# Swapping antibody residues against an Acinetobacter HPt domain-containing protein

Target sequence: MIQAHYLVSDFDPKVLILGDQVEFQAMKRFFQQFLEKDDFQADFQSVGVTQSNFELQTHKVKGLGHGLFKQGNVLILQLSQDQIQRYIDEIDEFLDMNSQAGSCILDLLIVDEIRIQLSFGEFDQDYFIGL

Starting antibody Fv, numbered sequentially along each chain: VH: QVQLQQPGAELVQPGTSVRLSCKASGYDFTYKHMHWVKQRPGQGLEWIGEIYTNSGNANYNEKFKTKATLTVDKSSSTAYMQLSSLTSEDSAVYYCTRGDRYTDALVYWGQGTLVTVSA VL: DIQMTQSPASLSASVGETVTITCRASGNIYGFLAWYQQKQGKSPQLLVYNANTLADGVPSRFSGSESGTQYSLKINSLQPEDFGSYYCQHYLVPPYTFGSGTKLELK

Structure prediction before any mutation:
């Protein structure tokens, strides 16, 4: 029952993933595959996280990536090797904390990036079923 | 290059405890877990648990939750596993092992410590 | 917890033959499966991870595959150094359970 939702906003658009350690491990696996493969083309379904209202494409680049951004009706995740590693490290730090509730926000500090938020225990998971 | 150094053997008495060490070198700063695996003579591999080396938080296989205690000493890059209330069922080779930045599959393995519990 | 059912428990084959070892996961593990080889008296060695990715230095006669919750390790044209024990393991979420093992013996 785990979904990734694109929350449209003029100020702070984000991809929100509601889950627990299982979903956060799945997201770590996604980025490990992205890190390892030069020609990685997948979305979050490849690790069992369904996408409720967006399509995702991945793009590994050698220079500075632009992070997550919207192009037409598709979200593009354009990351360098170091940026992918930063995402993995942030997820691991969150998993390591083993906290009762909170968020891991994958943030590259890039102007206008869409951030990815992994949230545990902060929202009722049924809250987003009607969106 | 990552290497995991374990003592070769420990001979121990039933009912006592033993602490097994695993010293990491050639450290990969992007991977911060250590796993422990049991293998009884002529038998298969059993996952005991894992520990996050920064925090010391551990996840255990329920089968080993009261038998094994995982700890780390970050300053010496050494992971430890204590086995308590030893019985003959604890006689086995114990491996420390870890993944790398691309996978949590177990890429690097220590040579294992043979624990012999003799009456 | 996710259990791994590995078969066969033992397998006899000759040098040059092709063999297949299987593991079935009790739930979806999304391809987060590894295969290990253990030669007698040695530590296990990773052969395959992510179901079908060969680890560094592993000969191309080894291959992994995935179909639903079933995973296979295929060894083409067996060499003398391939005899030993083989284990699968999932690593989706803890506990990271192993299969029971397959002993591959010279016929």
């Amino acid at each position: 029952m785990i979904q990734a939702h694109y929350l449209v906003s003029d100020f702070d658009p984000k991809v929100l993933i509601l889950g627990d350690q299982v979903e956060f491990q799945a997201m770590k696996r996604f980025f490990q595959q992205f890190l390892e493969k030069d020609d990685f083309q997948a979305d979050f379904q490849s690790v069992g996280v369904t996408q409720s209202n967006f399509e995702l494409q991945t793009h590994k680049v050698k220079g500075l990536g632009h992070g997550l951004f919207k192009q037409g009706n598709v979200l593009i995740l354009q990351l360098s090797q170091d940026q992918i590693q930063r995402y993995i490290d942030e997820i691991d730090e969150f998993l390591d904390m083993n906290s009762q509730a909170g968020s891991c926000i994958l943030d590259l500090l890039i102007v206008d990036e869409i951030r990815i938020q992994l949230s545990f225990g902060e929202f009722d998971q049924d809250y987003f079923i009607g969106l | 290059q990552v290497q995991l150094q374990q003592p070769g053997a420990e001979l121990v008495q039933p009912g006592t405890s033993v602490r097994l060490s695993c010293k990491a070198s050639g450290y990969d700063f992007t991977y911060k877990h250590m796993h422990w695996v049991k293998q009884r003579p002529g038998q298969g591999l059993e996952w005991i648990g894992e520990i996050y080396t920064n925090s010391g938080n551990a996840n255990y296989n329920e089968k080993f939750k009261t038998k094994a205690t995982l700890t780390v000493d970050k300053s010496s890059s050494t992971a430890y596993m204590q086995l308590s209330s030893l019985t003959s069922e604890d006689s086995a080779v114990y491996y420390c092992t870890r993944g790398d930045r691309y996978t949590d599959a177990l890429v690097y393995w220590g040579q294992g410590t043979l624990v012999t519990v003799s009456a | 917890d996710i259990q791994m059912t590995q078969s066969p428990a033992s397998l006899s084959a000759s040098v040059g033959e092709t063999v297949t070892i299987t593991c079935r996961a009790s739930g979806n593990i999304y391809g987060f499966l590894a295969w290990y080889q253990q030669k007698q008296g040695k530590s296990p060695q990773l052969l395959v991870y992510n179901a079908n990715t060969l680890a560094d230095g592993v000969p191309s006669r080894f291959s992994g595959s995935e179909s639903g919750t079933q995973y296979s390790l295929k060894i083409n044209s067996l060499q003398p150094e391939d005899f030993g024990s083989y284990y699968c393991q999932h690593y989706l979420v803890p506990p990271y359970t192993f299969g029971s093992g397959t002993k591959l013996e010279l016929k």

All structures and binding changes described here were computed, not measured.

## Round 1: heavy-chain N57Y

Heavy-chain Asn57, in CDR-H2, hydrogen-bonded to the backbone of target Asp96. In our computational screen, N57Y was predicted to weaken binding greatly. No reliable binding pose emerged, though a bulky ring plausibly could not replace the compact amide.

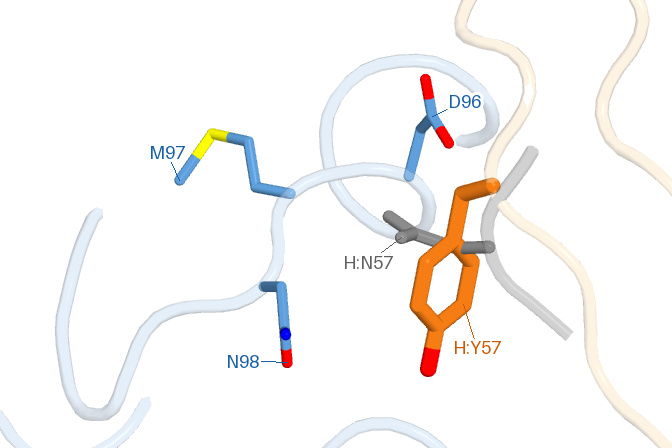
Heavy-chain N57Y near target Asp96, Met97 and Asn98, with the old side chain gray, the new one orange and target residues blue. Each close-up shows one of several predicted models, with close polar atoms joined by dashes; only those that persist from model to model count as bonds in the text.

## Round 2: heavy-chain R101Y and L106F

Both swaps fell in CDR-H3, where heavy-chain Arg101 rested against target Leu35 and heavy-chain Leu106 made no lasting target contact. Predicted binding was sharply diminished by the pair. The complex could not be modelled with confidence, and this round could not separate their effects.

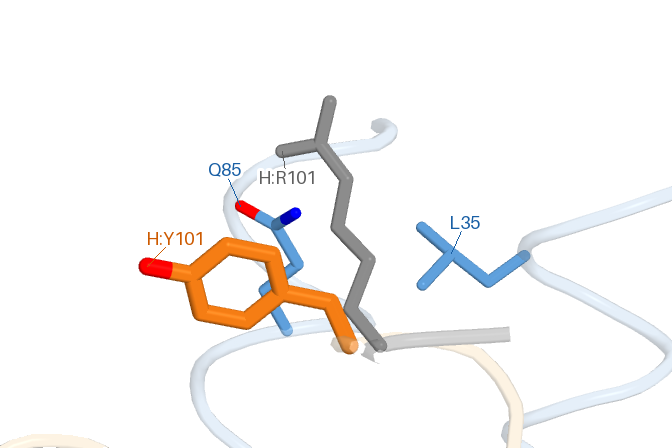
Heavy-chain R101Y with target Leu35 and Gln85.

## Round 3: heavy-chain S55R

Heavy-chain Ser55, in CDR-H2, hydrogen-bonded to target Asp96. If tested, S55R was expected to come out far behind the running best. Its placement was uncertain. Arginine can pair with aspartate, but may have been too long for a site suited to a small hydroxyl.

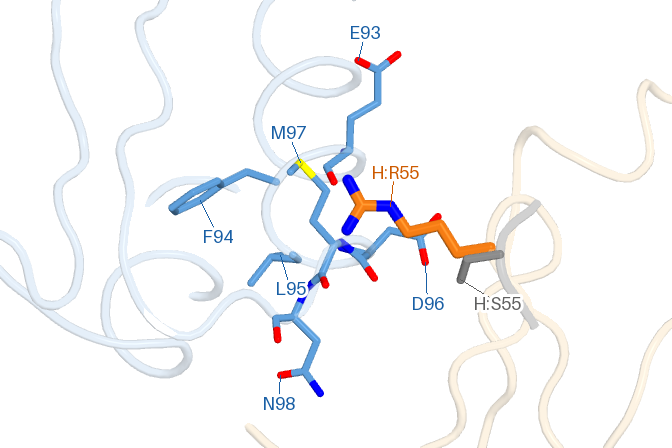
Heavy-chain S55R, laid onto the earlier design's pose, beside target Glu93 through Asn98.

## Round 4: light-chain Y96D

Light-chain Tyr96, in CDR-L3, hydrogen-bonded to target Arg29. Y96D likely made the antibody a much looser binder than the running best, according to the prediction. No dependable pose was found. Despite its complementary charge, aspartate may have lacked tyrosine's reach and bulk.

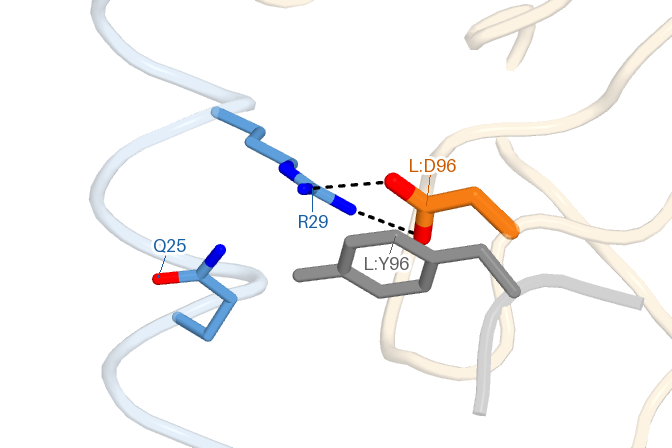
Light-chain Y96D with target Gln25 and Arg29.

## Round 5: heavy-chain H33W and Y52G

Heavy-chain His33, in CDR-H1, grazed target Lys28 and Asp92, while heavy-chain Tyr52, in CDR-H2, lay against target Leu95 and Asp96. Together, H33W and Y52G were predicted to weaken binding severely. The new contacts remained unresolved. Crowding by tryptophan, loss of the tyrosine ring, or both could have been responsible.

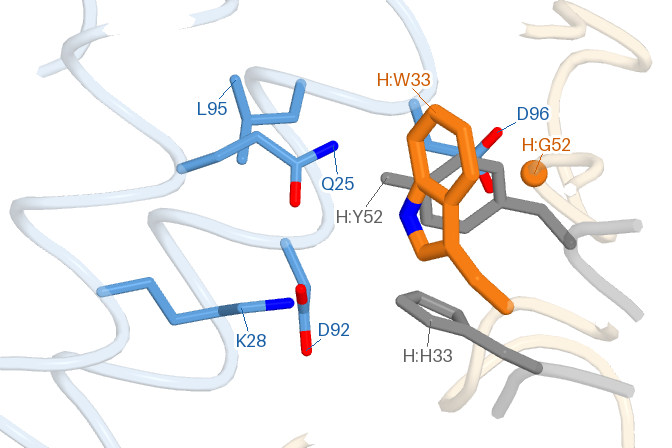
Heavy-chain H33W and Y52G with target Gln25, Lys28, Asp92, Leu95 and Asp96.

## Round 6: heavy-chain H33I

Here H33I was examined, replacing the heavy-chain histidine that brushed target Lys28 and Asp92. Predicted binding was enhanced, and this design became the running best.

Isoleucine touched the same residues just as lightly, and heavy-chain Tyr52 lost its contact with target Leu95. These contacts did not explain the gain.

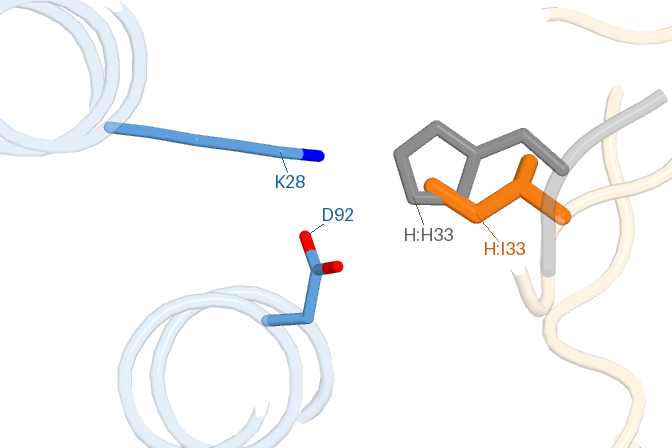
Heavy-chain H33I with target Lys28 and Asp92.

## Round 7: heavy-chain R101Y

With H33I carried forward, R101Y alone replaced the heavy-chain arginine lying against target Leu35. The variant was expected to fall far behind the running best.

The tyrosine met target Gln85 and hydrogen-bonded to it as the antibody shifted. Heavy-chain Tyr52 and Ser55 gained contacts with target Leu95 and Asp96, respectively. However, heavy-chain Asn57 lost its hydrogen bond to target Asp96, and heavy-chain Tyr102 left target Leu35 and Glu36. The new contacts apparently did not repay those losses.

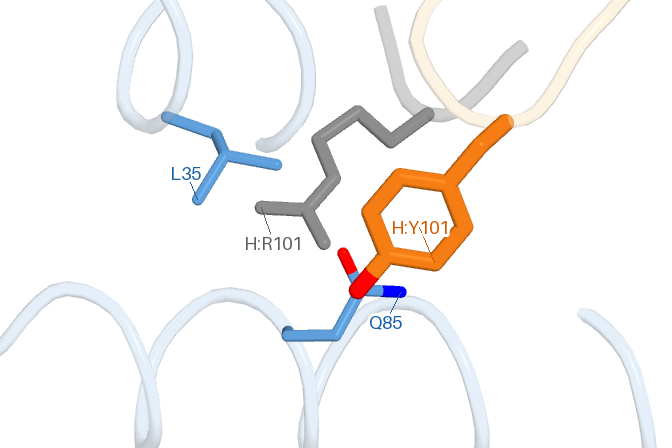
Heavy-chain R101Y beside target Leu35 and Gln85.

## Round 8: heavy-chain N57R

In the running best, heavy-chain Asn57 sat against target Asp96 and hydrogen-bonded to it. As modelled, N57R made a much looser binder. No trustworthy pose resulted. Together with N57Y, this suggested that the site had little room for larger side chains, even one of complementary charge.

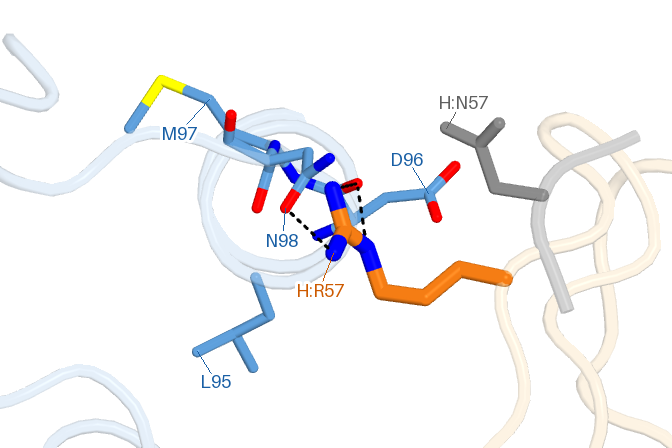
Heavy-chain N57R with target Leu95 through Asn98.

## Round 9: light-chain Y30L

Light-chain Tyr30, in CDR-L1, now leaned on target Val22, while its backbone hydrogen-bonded to target Arg29. Y30L was predicted to strengthen binding, and it joined heavy-chain H33I in the running best.

Leucine kept the backbone bond but gave up the contact with target Val22. The ring therefore seemed dispensable, although the contacts did not reveal why leucine was preferred.

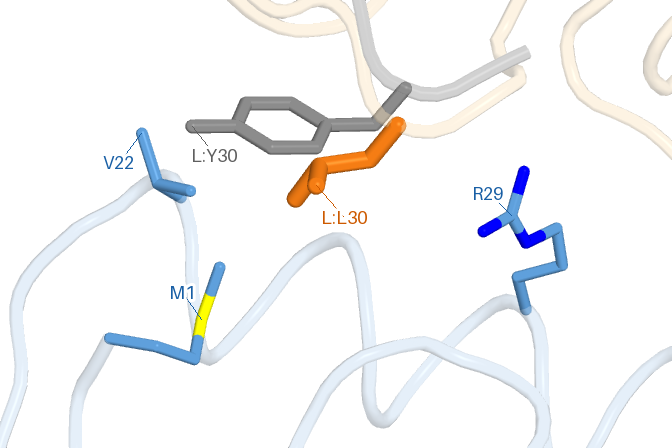
Light-chain Y30L with target Met1, Val22 and Arg29.

## Round 10: heavy-chain Y102T and light-chain L30Q

Heavy-chain Tyr102, in CDR-H3, covered target Leu35 and Glu36, and the light-chain Leu30 backbone bonded to target Arg29. Computed binding was greatly diminished by Y102T and L30Q together.

In a shifted pose, the threonine retained only target Leu35, while the glutamine touched target Ser46 and hydrogen-bonded to its backbone. Among other changes, heavy-chain Arg101 traded target Leu35 for a salt bridge with target Asp89, and heavy-chain Asn57 lost its bond to target Asp96. Either swap could have driven the rearrangement.

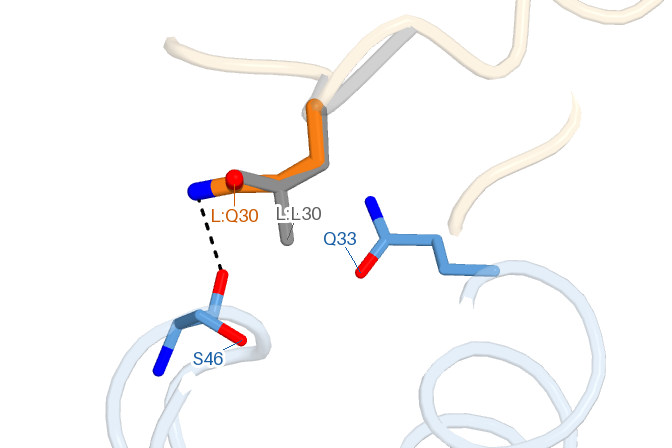
Light-chain L30Q near target Gln33 and Ser46, with the old binder laid onto the new pose.

## Round 11: light-chain Y49N

Light-chain Tyr49, a framework residue, hydrogen-bonded to target Glu36. Y49N was expected to trail the running best by a wide margin. Asparagine made no stable target contact, and the antibody adopted a different pose. The shorter side chain probably could not reach the glutamate.

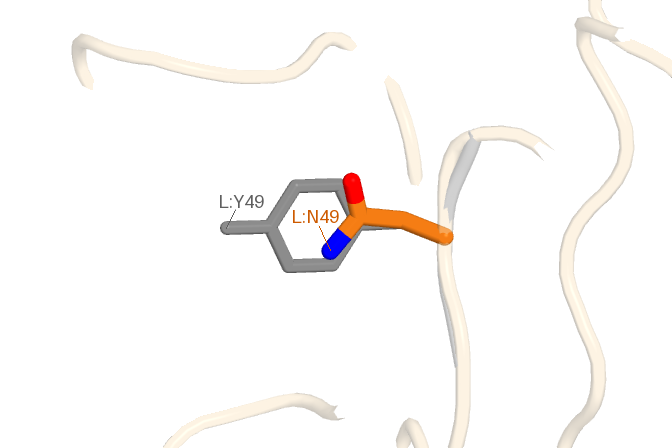
Light-chain Y49N, with the old binder laid onto the new pose and no target residue close enough to draw.

## Round 12: heavy-chain R101Y

R101Y was now tried on the design carrying light-chain Leu30, where heavy-chain Arg101 still contacted target Leu35. The predicted result was a looser binder than the running best. In a different pose, the tyrosine only skimmed target Gln85 and Asp89. As in round 7, a rigid ring seemed a poor substitute for arginine's flexible stem beside target Leu35.

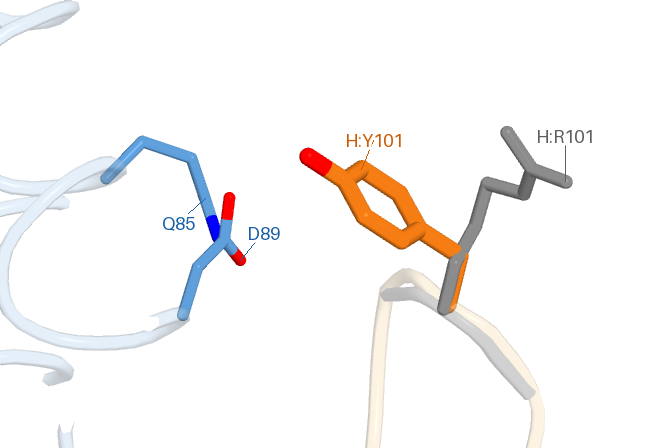
Heavy-chain R101Y near target Gln85 and Asp89, with the old binder laid onto the new pose.

## Round 13: heavy-chain F29S and I33H

In CDR-H1, heavy-chain Phe29 had no persistent target contact, and heavy-chain Ile33 lightly touched target Lys28 and Asp92. F29S came with I33H, which restored the starting histidine. The pair was predicted to strengthen binding and gave the new running best.

The serine also stayed clear of the target, but the histidine settled against target Asp92. Heavy-chain Thr30 gained contact and a backbone hydrogen bond with target Gln85, and heavy-chain Lys32 formed a salt bridge with target Asp89. The loop may have reseated itself, but neither swap could be credited alone.

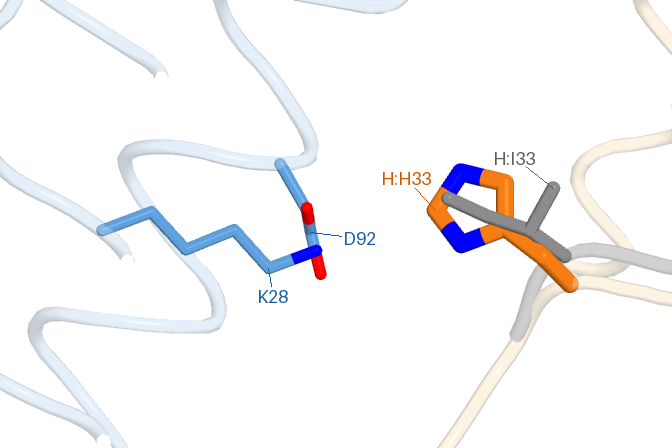
Heavy-chain I33H with target Lys28 and Asp92.

## Round 14: heavy-chain Y102P

Y102P replaced the heavy-chain tyrosine spanning target Leu35 and Glu36. Modelled binding was sharply diminished relative to the running best.

Proline only grazed target Gln32, Leu35 and Gln85. As the pose shifted, heavy-chain Thr30 left target Gln85, heavy-chain Lys32 switched from target Asp89 to Glu93, and heavy-chain Tyr52 regained target Leu95. Losing the aromatic surface and constraining the loop's backbone may both have mattered.

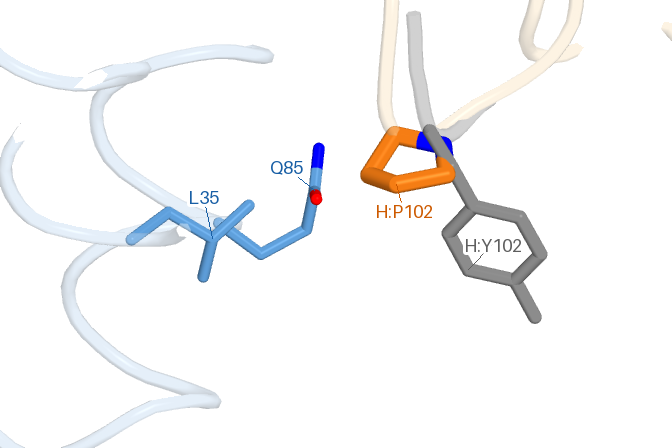
Heavy-chain Y102P near target Leu35 and Gln85, with the old binder laid onto the new pose.

## The final design

The best design overall came from round 13. It differed from the start by heavy-chain F29S and light-chain Y30L, and was predicted to bind far better, with a confidently modelled interface.

Final sequence: VH: QVQLQQPGAELVQPGTSVRLSCKASGYDSTYKHMHWVKQRPGQGLEWIGEIYTNSGNANYNEKFKTKATLTVDKSSSTAYMQLSSLTSEDSAVYYCTRGDRYTDALVYWGQGTLVTVSA VL: DIQMTQSPASLSASVGETVTITCRASGNILGFLAWYQQKQGKSPQLLVYNANTLADGVPSRFSGSESGTQYSLKINSLQPEDFGSYYCQHYLVPPYTFGSGTKLELK

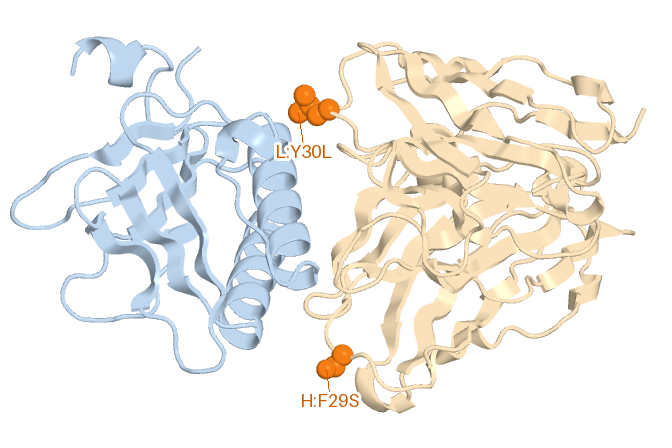
The final complex, with the target pale blue, the binder pale orange and side chains differing from the start as orange spheres.

## What this target wanted from a binder

Along the target's acidic helix, the predictions favored compact hydrogen-bonding side chains: heavy-chain Asn54 at target Glu93, and heavy-chain Ser55 and Asn57 at target Asp96. Heavy-chain His33 and Tyr52 supplied rings against that helix, while heavy-chain Thr30 met target Gln85 and heavy-chain Lys32 offered a positive charge to target Asp89.

On the target's other contacted helix, they favored long, flexible heavy-chain Arg101 and aromatic Tyr102 at target Leu35, acidic heavy-chain Asp104 at target Lys28, and the far-reaching hydroxyl of light-chain Tyr49 at target Glu36. Light-chain Leu30 and Gly31 bonded to target Arg29 through their backbones, and hydrophobic light-chain Phe32, Leu92 and Val93 covered the nearby surface.

The predictions argued against enlarging heavy-chain Ser55 or Asn57, placing tyrosine at heavy-chain position 101, or shrinking heavy-chain Tyr102 or light-chain Tyr49 and Tyr96. Complementary charge alone did not appear to compensate for a side chain of unsuitable size.